# Editing a nanobody against a LEA type 2 family protein

The target was a LEA type 2 family protein from Gammaproteobacteria, possibly just one domain of it.

Target sequence: MAHFIHRLIQLTALCALLSACAGITYHAEPPQISLNNLRLVDAQLFEQHYELTLRVQNTNDTPLYIKGLSYQLTINGTEFAHGVSQHAIDIAPYAEQFVTVSLISNTLGVIQQIQQVSQSNQQAVHFSLSGNISMGAINLATPLYSVPFRKEGAINLADLMPVKGTN

Starting nanobody: QVQLVESGGGLVQAGGSLRLSCVVSGSSFDFFFVGWYRQAPGKQRELVAAIFSGGITFYVDSVKGRFTISKDNAKKTVYLQMNSLKPEDTADYFCNLIESKNILGTVWGQGTQVTVSS

Structure prediction before any mutation:
């Protein structure tokens, strides 16, 4: 009786370990996302609308099927703007796509960001683009899993003297 | 290529007024943000006043009630009206523009000197 129970416990533990590892080995490397451009489309009284252009790269030897994106842009650790996209994006192996998505900021948030920057006496503005990528498969509408992403940047205000129009 | 040219600086007595102009060329005057900054000798550059594409304005406390930022779309110009000037307002004044087409980029002018004598 004791030997049977002990072997059953060992078998159950082994099956659990195999199940955990199997889940990890099915995931492709996440796409690489970087900020390409951000432009203002419309400025309303209480909110601003932007177009965000993302460079999305597939570094895998298999296709990636992106079913959606959620993203936010933060400045100095505080949310500046956010958005979601449900537009499907299919990326061939070792390929990239430029994807245009929408962002919204609120007027009070923008004013608070400017006040924070002007009062902090900082020489740099730190910003980050972060969110989640909903991944799926060919011919499936429903996402299978989600992966986080984060891309950071900074503007050094003291060193960003514009080059005057040259030519 | 967008260029900014500031003008209107000079020497003025305390209590006097000046109007700075920032003329924008090489664009449709479609901006997200235009700010006036100032830098006194040996000090860091600081934001003084700003205007956004939606018309909302911002002022630092030290100039509220004395300075007014405005724009003229036809002349592609942003103004800074400076009233009740004080010696501590003495600085180089710079215009900074962020274009609507790329709000991660920025353009600076070369500045215009304001000197307020007591």

The target's site combined a strand running from Leu35 to Leu40, neighbouring strand residues such as Tyr50 and Phe80, a helical face carrying Val110, Ile114, Gln115 and Ser118, and the C-terminal stretch around Met161. The starting nanobody paired its CDR3 backbone with that strand and set phenylalanines from CDR1 and CDR2 against the helix. Numbering is sequential along each chain, not an antibody scheme.

All structures and binding changes here came from computation, not lab measurement. Each mutant was built on the current lead and compared with it.

## 1. Phenylalanine 52 to leucine

Changing phenylalanine 52 to leucine in CDR2 was predicted to be beneficial, and this mutant became the current lead. The phenylalanine had rested against Val110 and Ile114 on the target helix, whereas the leucine kept only Ile114. The contacts alone did not explain the gain, though a smaller hydrophobic side chain may have fitted the helix more easily.

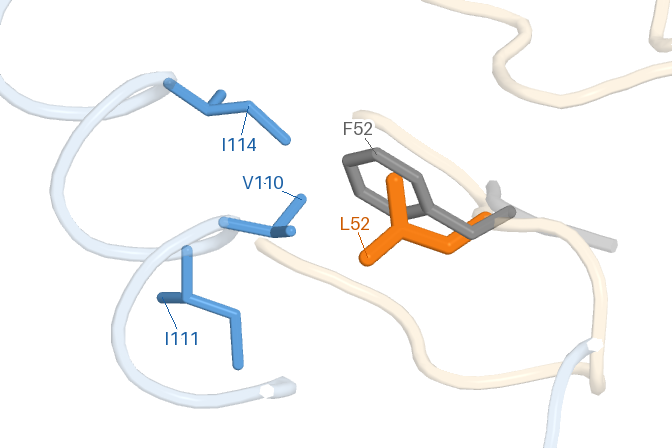
Phenylalanine 52 to leucine, with the old side chain in gray, the new one in orange, and target Val110, Ile111 and Ile114 in blue. Throughout, dashed lines are the polar contacts of just the one model drawn; the description keeps to bonds found in a majority of the models.

## 2. Phenylalanine 58 to tyrosine

Editing phenylalanine 58 to tyrosine in CDR2 was predicted to be neutral, so the current lead stayed. The ring kept target Gln115, lost Ile114 and gained a hydrogen bond to Ser118. Elsewhere, nanobody Phe32, Leu52 and Trp108 picked up target Phe80, Val110 and Met161, respectively. The polar gain may have been offset by lost hydrophobic packing.

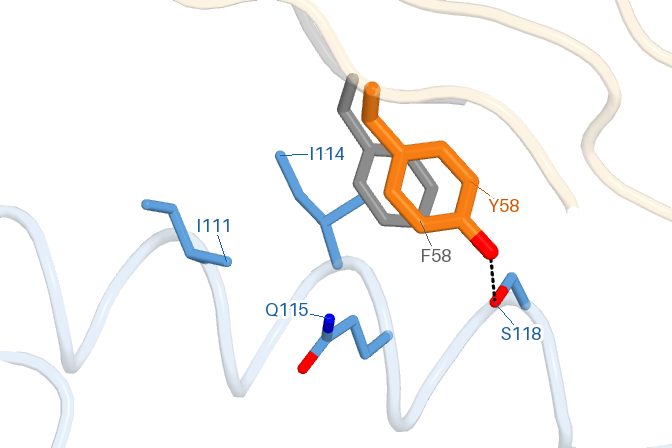
Phenylalanine 58 to tyrosine beside target Ile114, Gln115 and Ser118.

## 3. Leucine 104 to isoleucine

With leucine 104 changed to isoleucine in CDR3, computed binding went down, and the edit was dropped. Leucine had reached target Leu35, Leu38 and Ile155, but isoleucine missed Ile155. The two are equally large and similarly hydrophobic, so shape was the likely cause: isoleucine branches closer to the backbone.

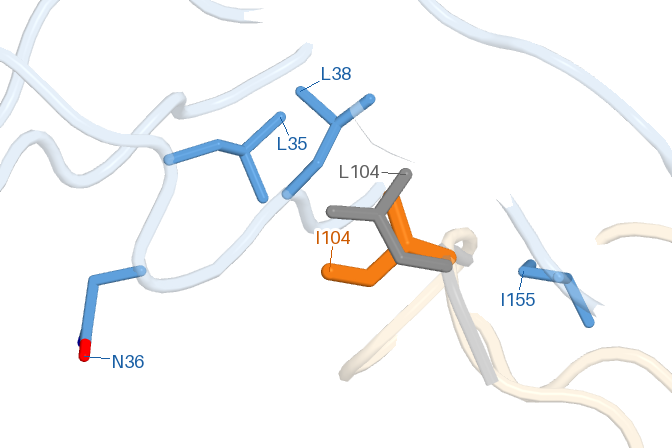
Leucine 104 to isoleucine near target Leu35, Leu38 and Ile155.

## 4. Leucine 104 to tyrosine

The mutant with leucine 104 changed to tyrosine was predicted to bind far more weakly and was discarded. It could not be placed reliably on the target, so its contacts were unknown. A long, rigid ring with a hydroxyl probably suited the aliphatic cluster of target Leu35, Leu38 and Ile155 poorly.

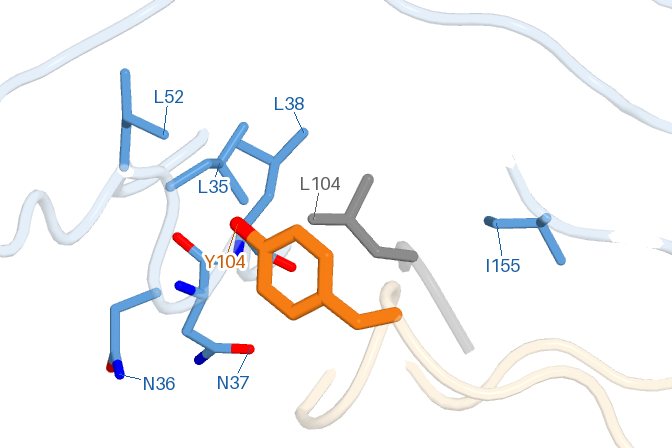
Leucine 104 to tyrosine, laid onto the earlier design's pose near target Leu35, Leu38 and Ile155.

## 5. Serine 53 to leucine

Changing serine 53 to leucine in CDR2 made the modelled interface deteriorate sharply, and the current lead was retained. Serine had only grazed target Leu40 and Ala43, and the mutant gave no trustworthy binding arrangement. Such light contact did not explain the loss. Perhaps there was no room for leucine, or the loop needed serine to hold its shape.

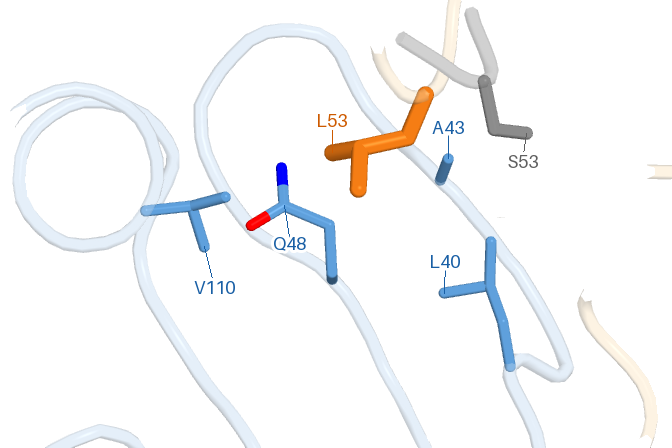
Serine 53 to leucine near target Leu40, Ala43, Gln48 and Val110.

## 6. Leucine 104 to glutamine

Editing leucine 104 to glutamine was predicted to be strongly deleterious and was not kept. The complex became too uncertain to read. Glutamine is close to leucine in size, but its amide needs hydrogen-bond partners, which the side chains of target Leu35, Leu38 and Ile155 could not have supplied.

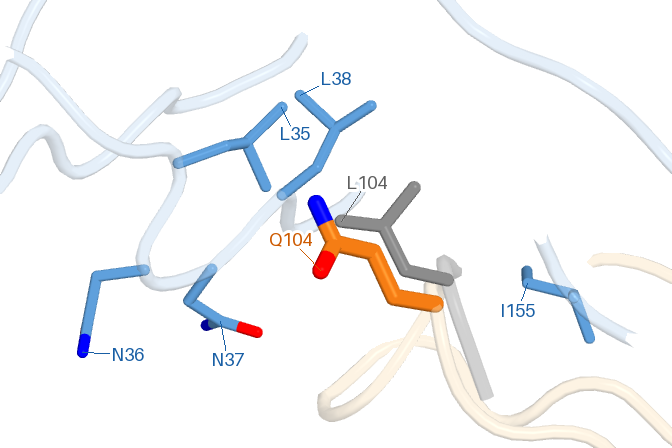
Leucine 104 to glutamine, overlaid on the earlier design's pose beside target Leu35, Leu38 and Ile155.

## 7. Phenylalanine 33 to arginine and threonine 106 to valine

When phenylalanine 33 to arginine in CDR1 was combined with threonine 106 to valine in CDR3, computed binding went down steeply, and both edits were dropped. Phe33 had leaned on target Ile114, while Thr106 had only brushed target Leu157. No dependable complex emerged. A charge against the hydrophobic helix face was the more obvious suspect, but neither edit was tried alone.

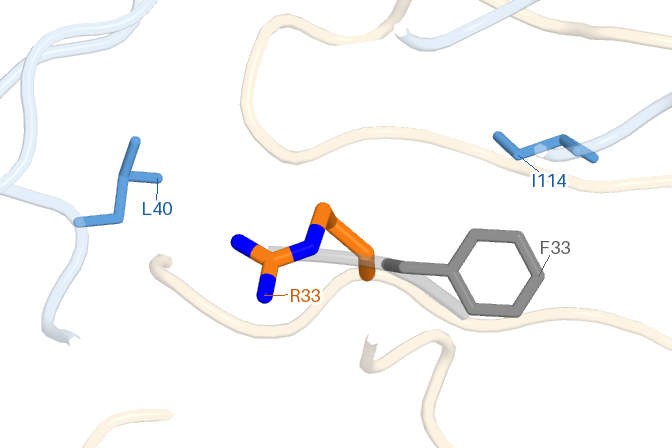
Phenylalanine 33 to arginine, placed on the earlier design's pose near target Leu40 and Ile114.

## 8. Glycine 54 to isoleucine

Changing glycine 54 to isoleucine in CDR2 left computed binding about the same, and the current lead stood. Glycine had hardly met target Ala43, and isoleucine made proper contact with it. Nanobody Ile56, Lys101 and Trp108 also gained target Ile111, Arg39 and Met161, respectively. The position evidently had room for a side chain, but these additions brought no clear predicted benefit.

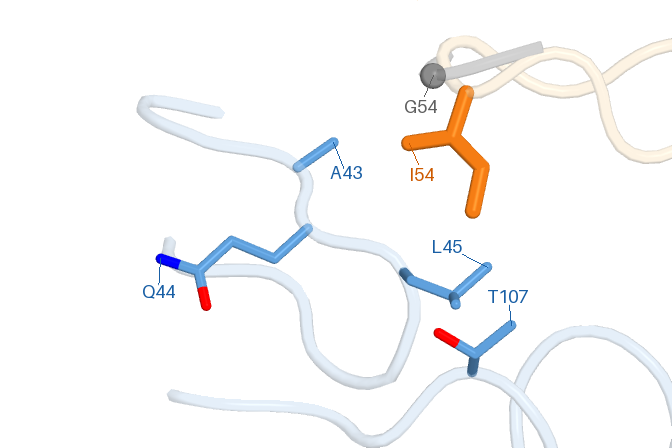
Glycine 54 to isoleucine beside target Ala43, Gln44, Leu45 and Thr107.

## 9. Phenylalanine 33 to leucine and serine 100 to alanine

The mutant combining phenylalanine 33 to leucine in CDR1 with serine 100 to alanine in CDR3 was predicted to bind more tightly and became the current lead. Leu33 still touched target Ile114. Ala100, like the serine, lay against target Leu40 and shared a backbone-to-backbone hydrogen bond with it.

The new contacts arose elsewhere: nanobody Leu52 with target Val110, and framework Phe94 and Trp108 with target Pro162 and Met161. Trimming a ring and removing a hydroxyl may have let the hydrophobic surfaces settle together, but neither edit could be credited separately.

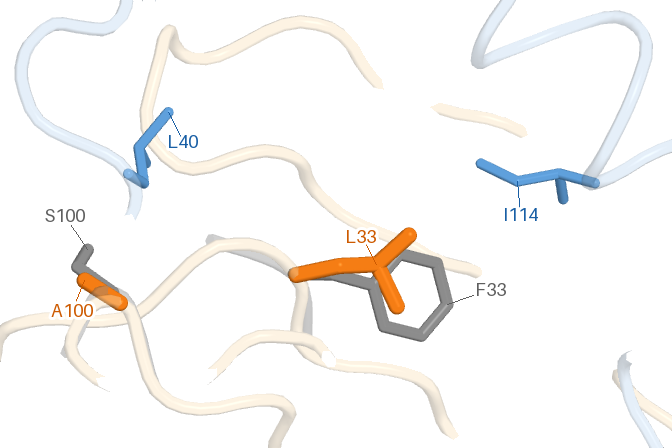
Serine 100 to alanine and phenylalanine 33 to leucine, with target Leu40 and Ile114.

## 10. Phenylalanine 58 to tryptophan

The modelled interface improved with phenylalanine 58 to tryptophan, and the edit was carried forward. The larger ring kept target Ile114 and Gln115 and extended to Ser118. In the framework, Leu47 lost target Ser118 while Phe94 gained target Lys164. Tyrosine had reached Ser118 but given up Ile114, so tryptophan's advantage plausibly lay in spanning the whole patch.

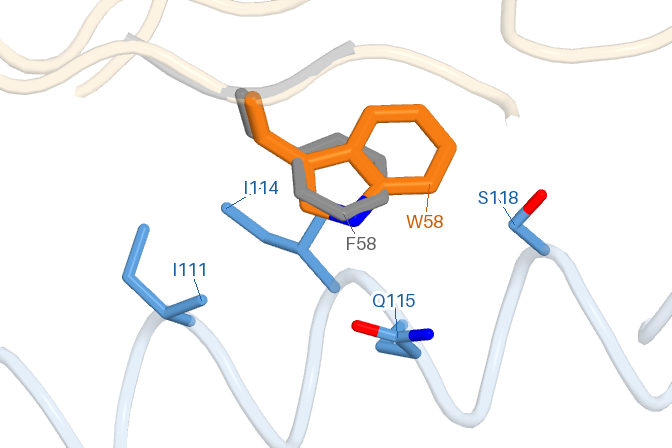
Phenylalanine 58 to tryptophan against target Ile111, Ile114, Gln115 and Ser118.

## 11. Leucine 52 to glutamate

With leucine 52 edited to glutamate, the nanobody was predicted to bind much more weakly, so leucine stayed. It had been touching target Val110, and the mutant's placement was unreliable. Phenylalanine and leucine had both offered this surface a nonpolar side chain, whereas a carboxylate would probably have lost water without finding a compensating charge.

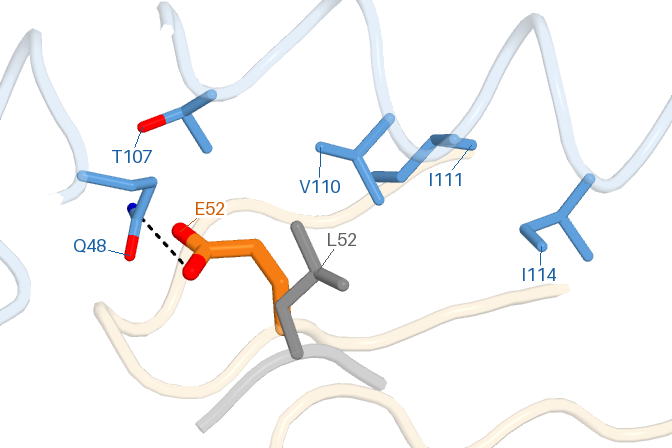
Leucine 52 to glutamate near target Thr107, Val110, Ile111 and Ile114.

## 12. Phenylalanine 32 to arginine and glycine 54 to glutamine

Pairing phenylalanine 32 to arginine in CDR1 with glycine 54 to glutamine in CDR2 was predicted to be highly deleterious, and neither was kept. Phe32 had nestled against target Leu40 and Tyr50, while Gly54 had only skimmed target Ala43. No credible binding geometry remained. Since position 54 had tolerated isoleucine, replacing the ring with a charge seemed the likelier cause, although the edits were not separated.

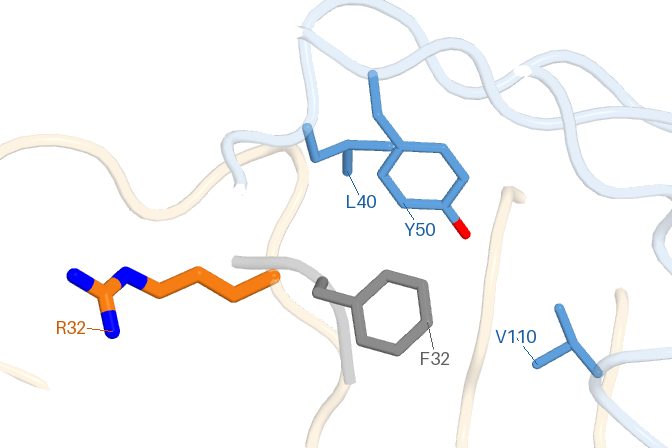
Phenylalanine 32 to arginine, laid onto the earlier design's pose near target Leu40, Tyr50 and Val110.

## 13. Glycine 54 to tryptophan

Computed binding went up with glycine 54 to tryptophan, making this mutant the current lead. Where glycine had scarcely reached target Ala43, tryptophan covered Ala43, Leu45, Gln48 and Val110 and hydrogen-bonded to Thr107. Nanobody Phe32 and Ile103 gained target Phe80, and Leu52 regained target Ile114. Meanwhile, framework Arg45 lost a hydrogen bond to the backbone of target Leu157, and Phe94 lost target Lys164.

Isoleucine here had reached only Ala43. The broad indole ring probably helped by bridging from that region to the helix.

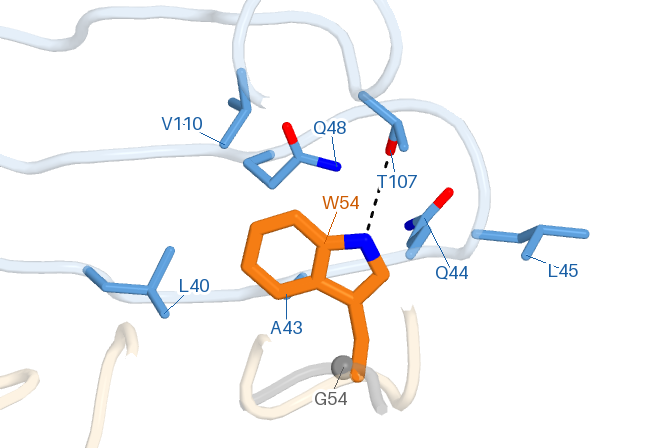
Glycine 54 to tryptophan among target Ala43, Leu45, Gln48, Thr107 and Val110.

## 14. Isoleucine 103 to alanine

The modelled interface deteriorated severely with isoleucine 103 to alanine in CDR3, and the edit was rejected. Isoleucine had sat against target Leu38, Tyr50 and Phe80 while pairing its backbone with Leu38. The mutant could not be positioned with any certainty. Alanine can make the same backbone hydrogen bond, so the missing hydrophobic bulk was the probable cause.

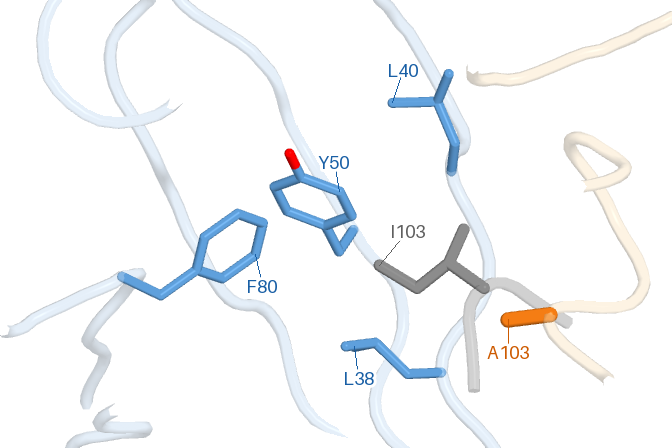
Isoleucine 103 to alanine, overlaid on the earlier design's pose with target Leu38, Tyr50 and Phe80.

## 15. Leucine 104 to lysine

Changing leucine 104 to lysine sent computed binding far down, leaving the current lead in place. Again, no reliable complex formed in the model. Lysine would presumably have brought a charge among target Leu35, Leu38 and Ile155, consistent with a patch that favored leucine's shape and nonpolar character.

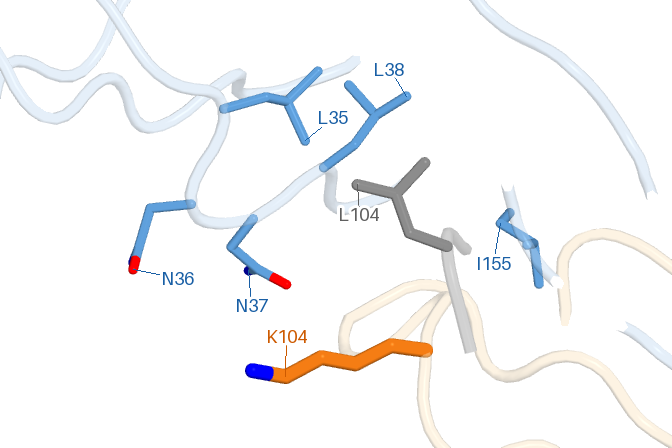
Leucine 104 to lysine, placed on the earlier design's pose near target Leu35, Leu38 and Ile155.

## What the predictions favored

Mutant 13 was the best overall, predicted to bind far more tightly than the start through a confidently modelled interface. It carried Leu33, Leu52, Trp54, Trp58 and Ala100 as its edits.

Final nanobody: QVQLVESGGGLVQAGGSLRLSCVVSGSSFDFFLVGWYRQAPGKQRELVAAILSWGITWYVDSVKGRFTISKDNAKKTVYLQMNSLKPEDTADYFCNLIEAKNILGTVWGQGTQVTVSS

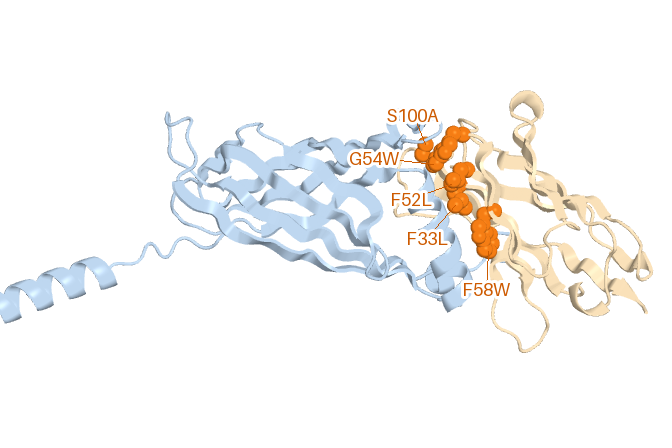
The whole final complex, with the target in pale blue, the nanobody in pale orange, and side chains that differ from the start as orange spheres.

Along the target's strand, the predictions favored CDR3 backbone pairing from nanobody Ala100 and Ile103, supported by hydrophobic side chains. Ile103 supplied bulk against target Leu38, Tyr50 and Phe80, with nanobody Phe32 alongside. Position 104 preferred leucine to every alternative tried against target Leu35, Leu38 and Ile155.

On the helix, they favored leucine at nanobody position 52, accommodated it at 33, and rewarded tryptophans at 54 and 58 that spanned several target residues and could also hydrogen-bond. Framework Arg45, Phe94 and Trp108 met the target's C-terminal stretch, but were never edited.

The predictions argued against shrinking nanobody Ile103, replacing Ser53 with leucine, putting a charge at 52, or placing polar or charged side chains at 104. Arginine at 32 or 33 also looked best avoided, though that evidence came only from paired edits.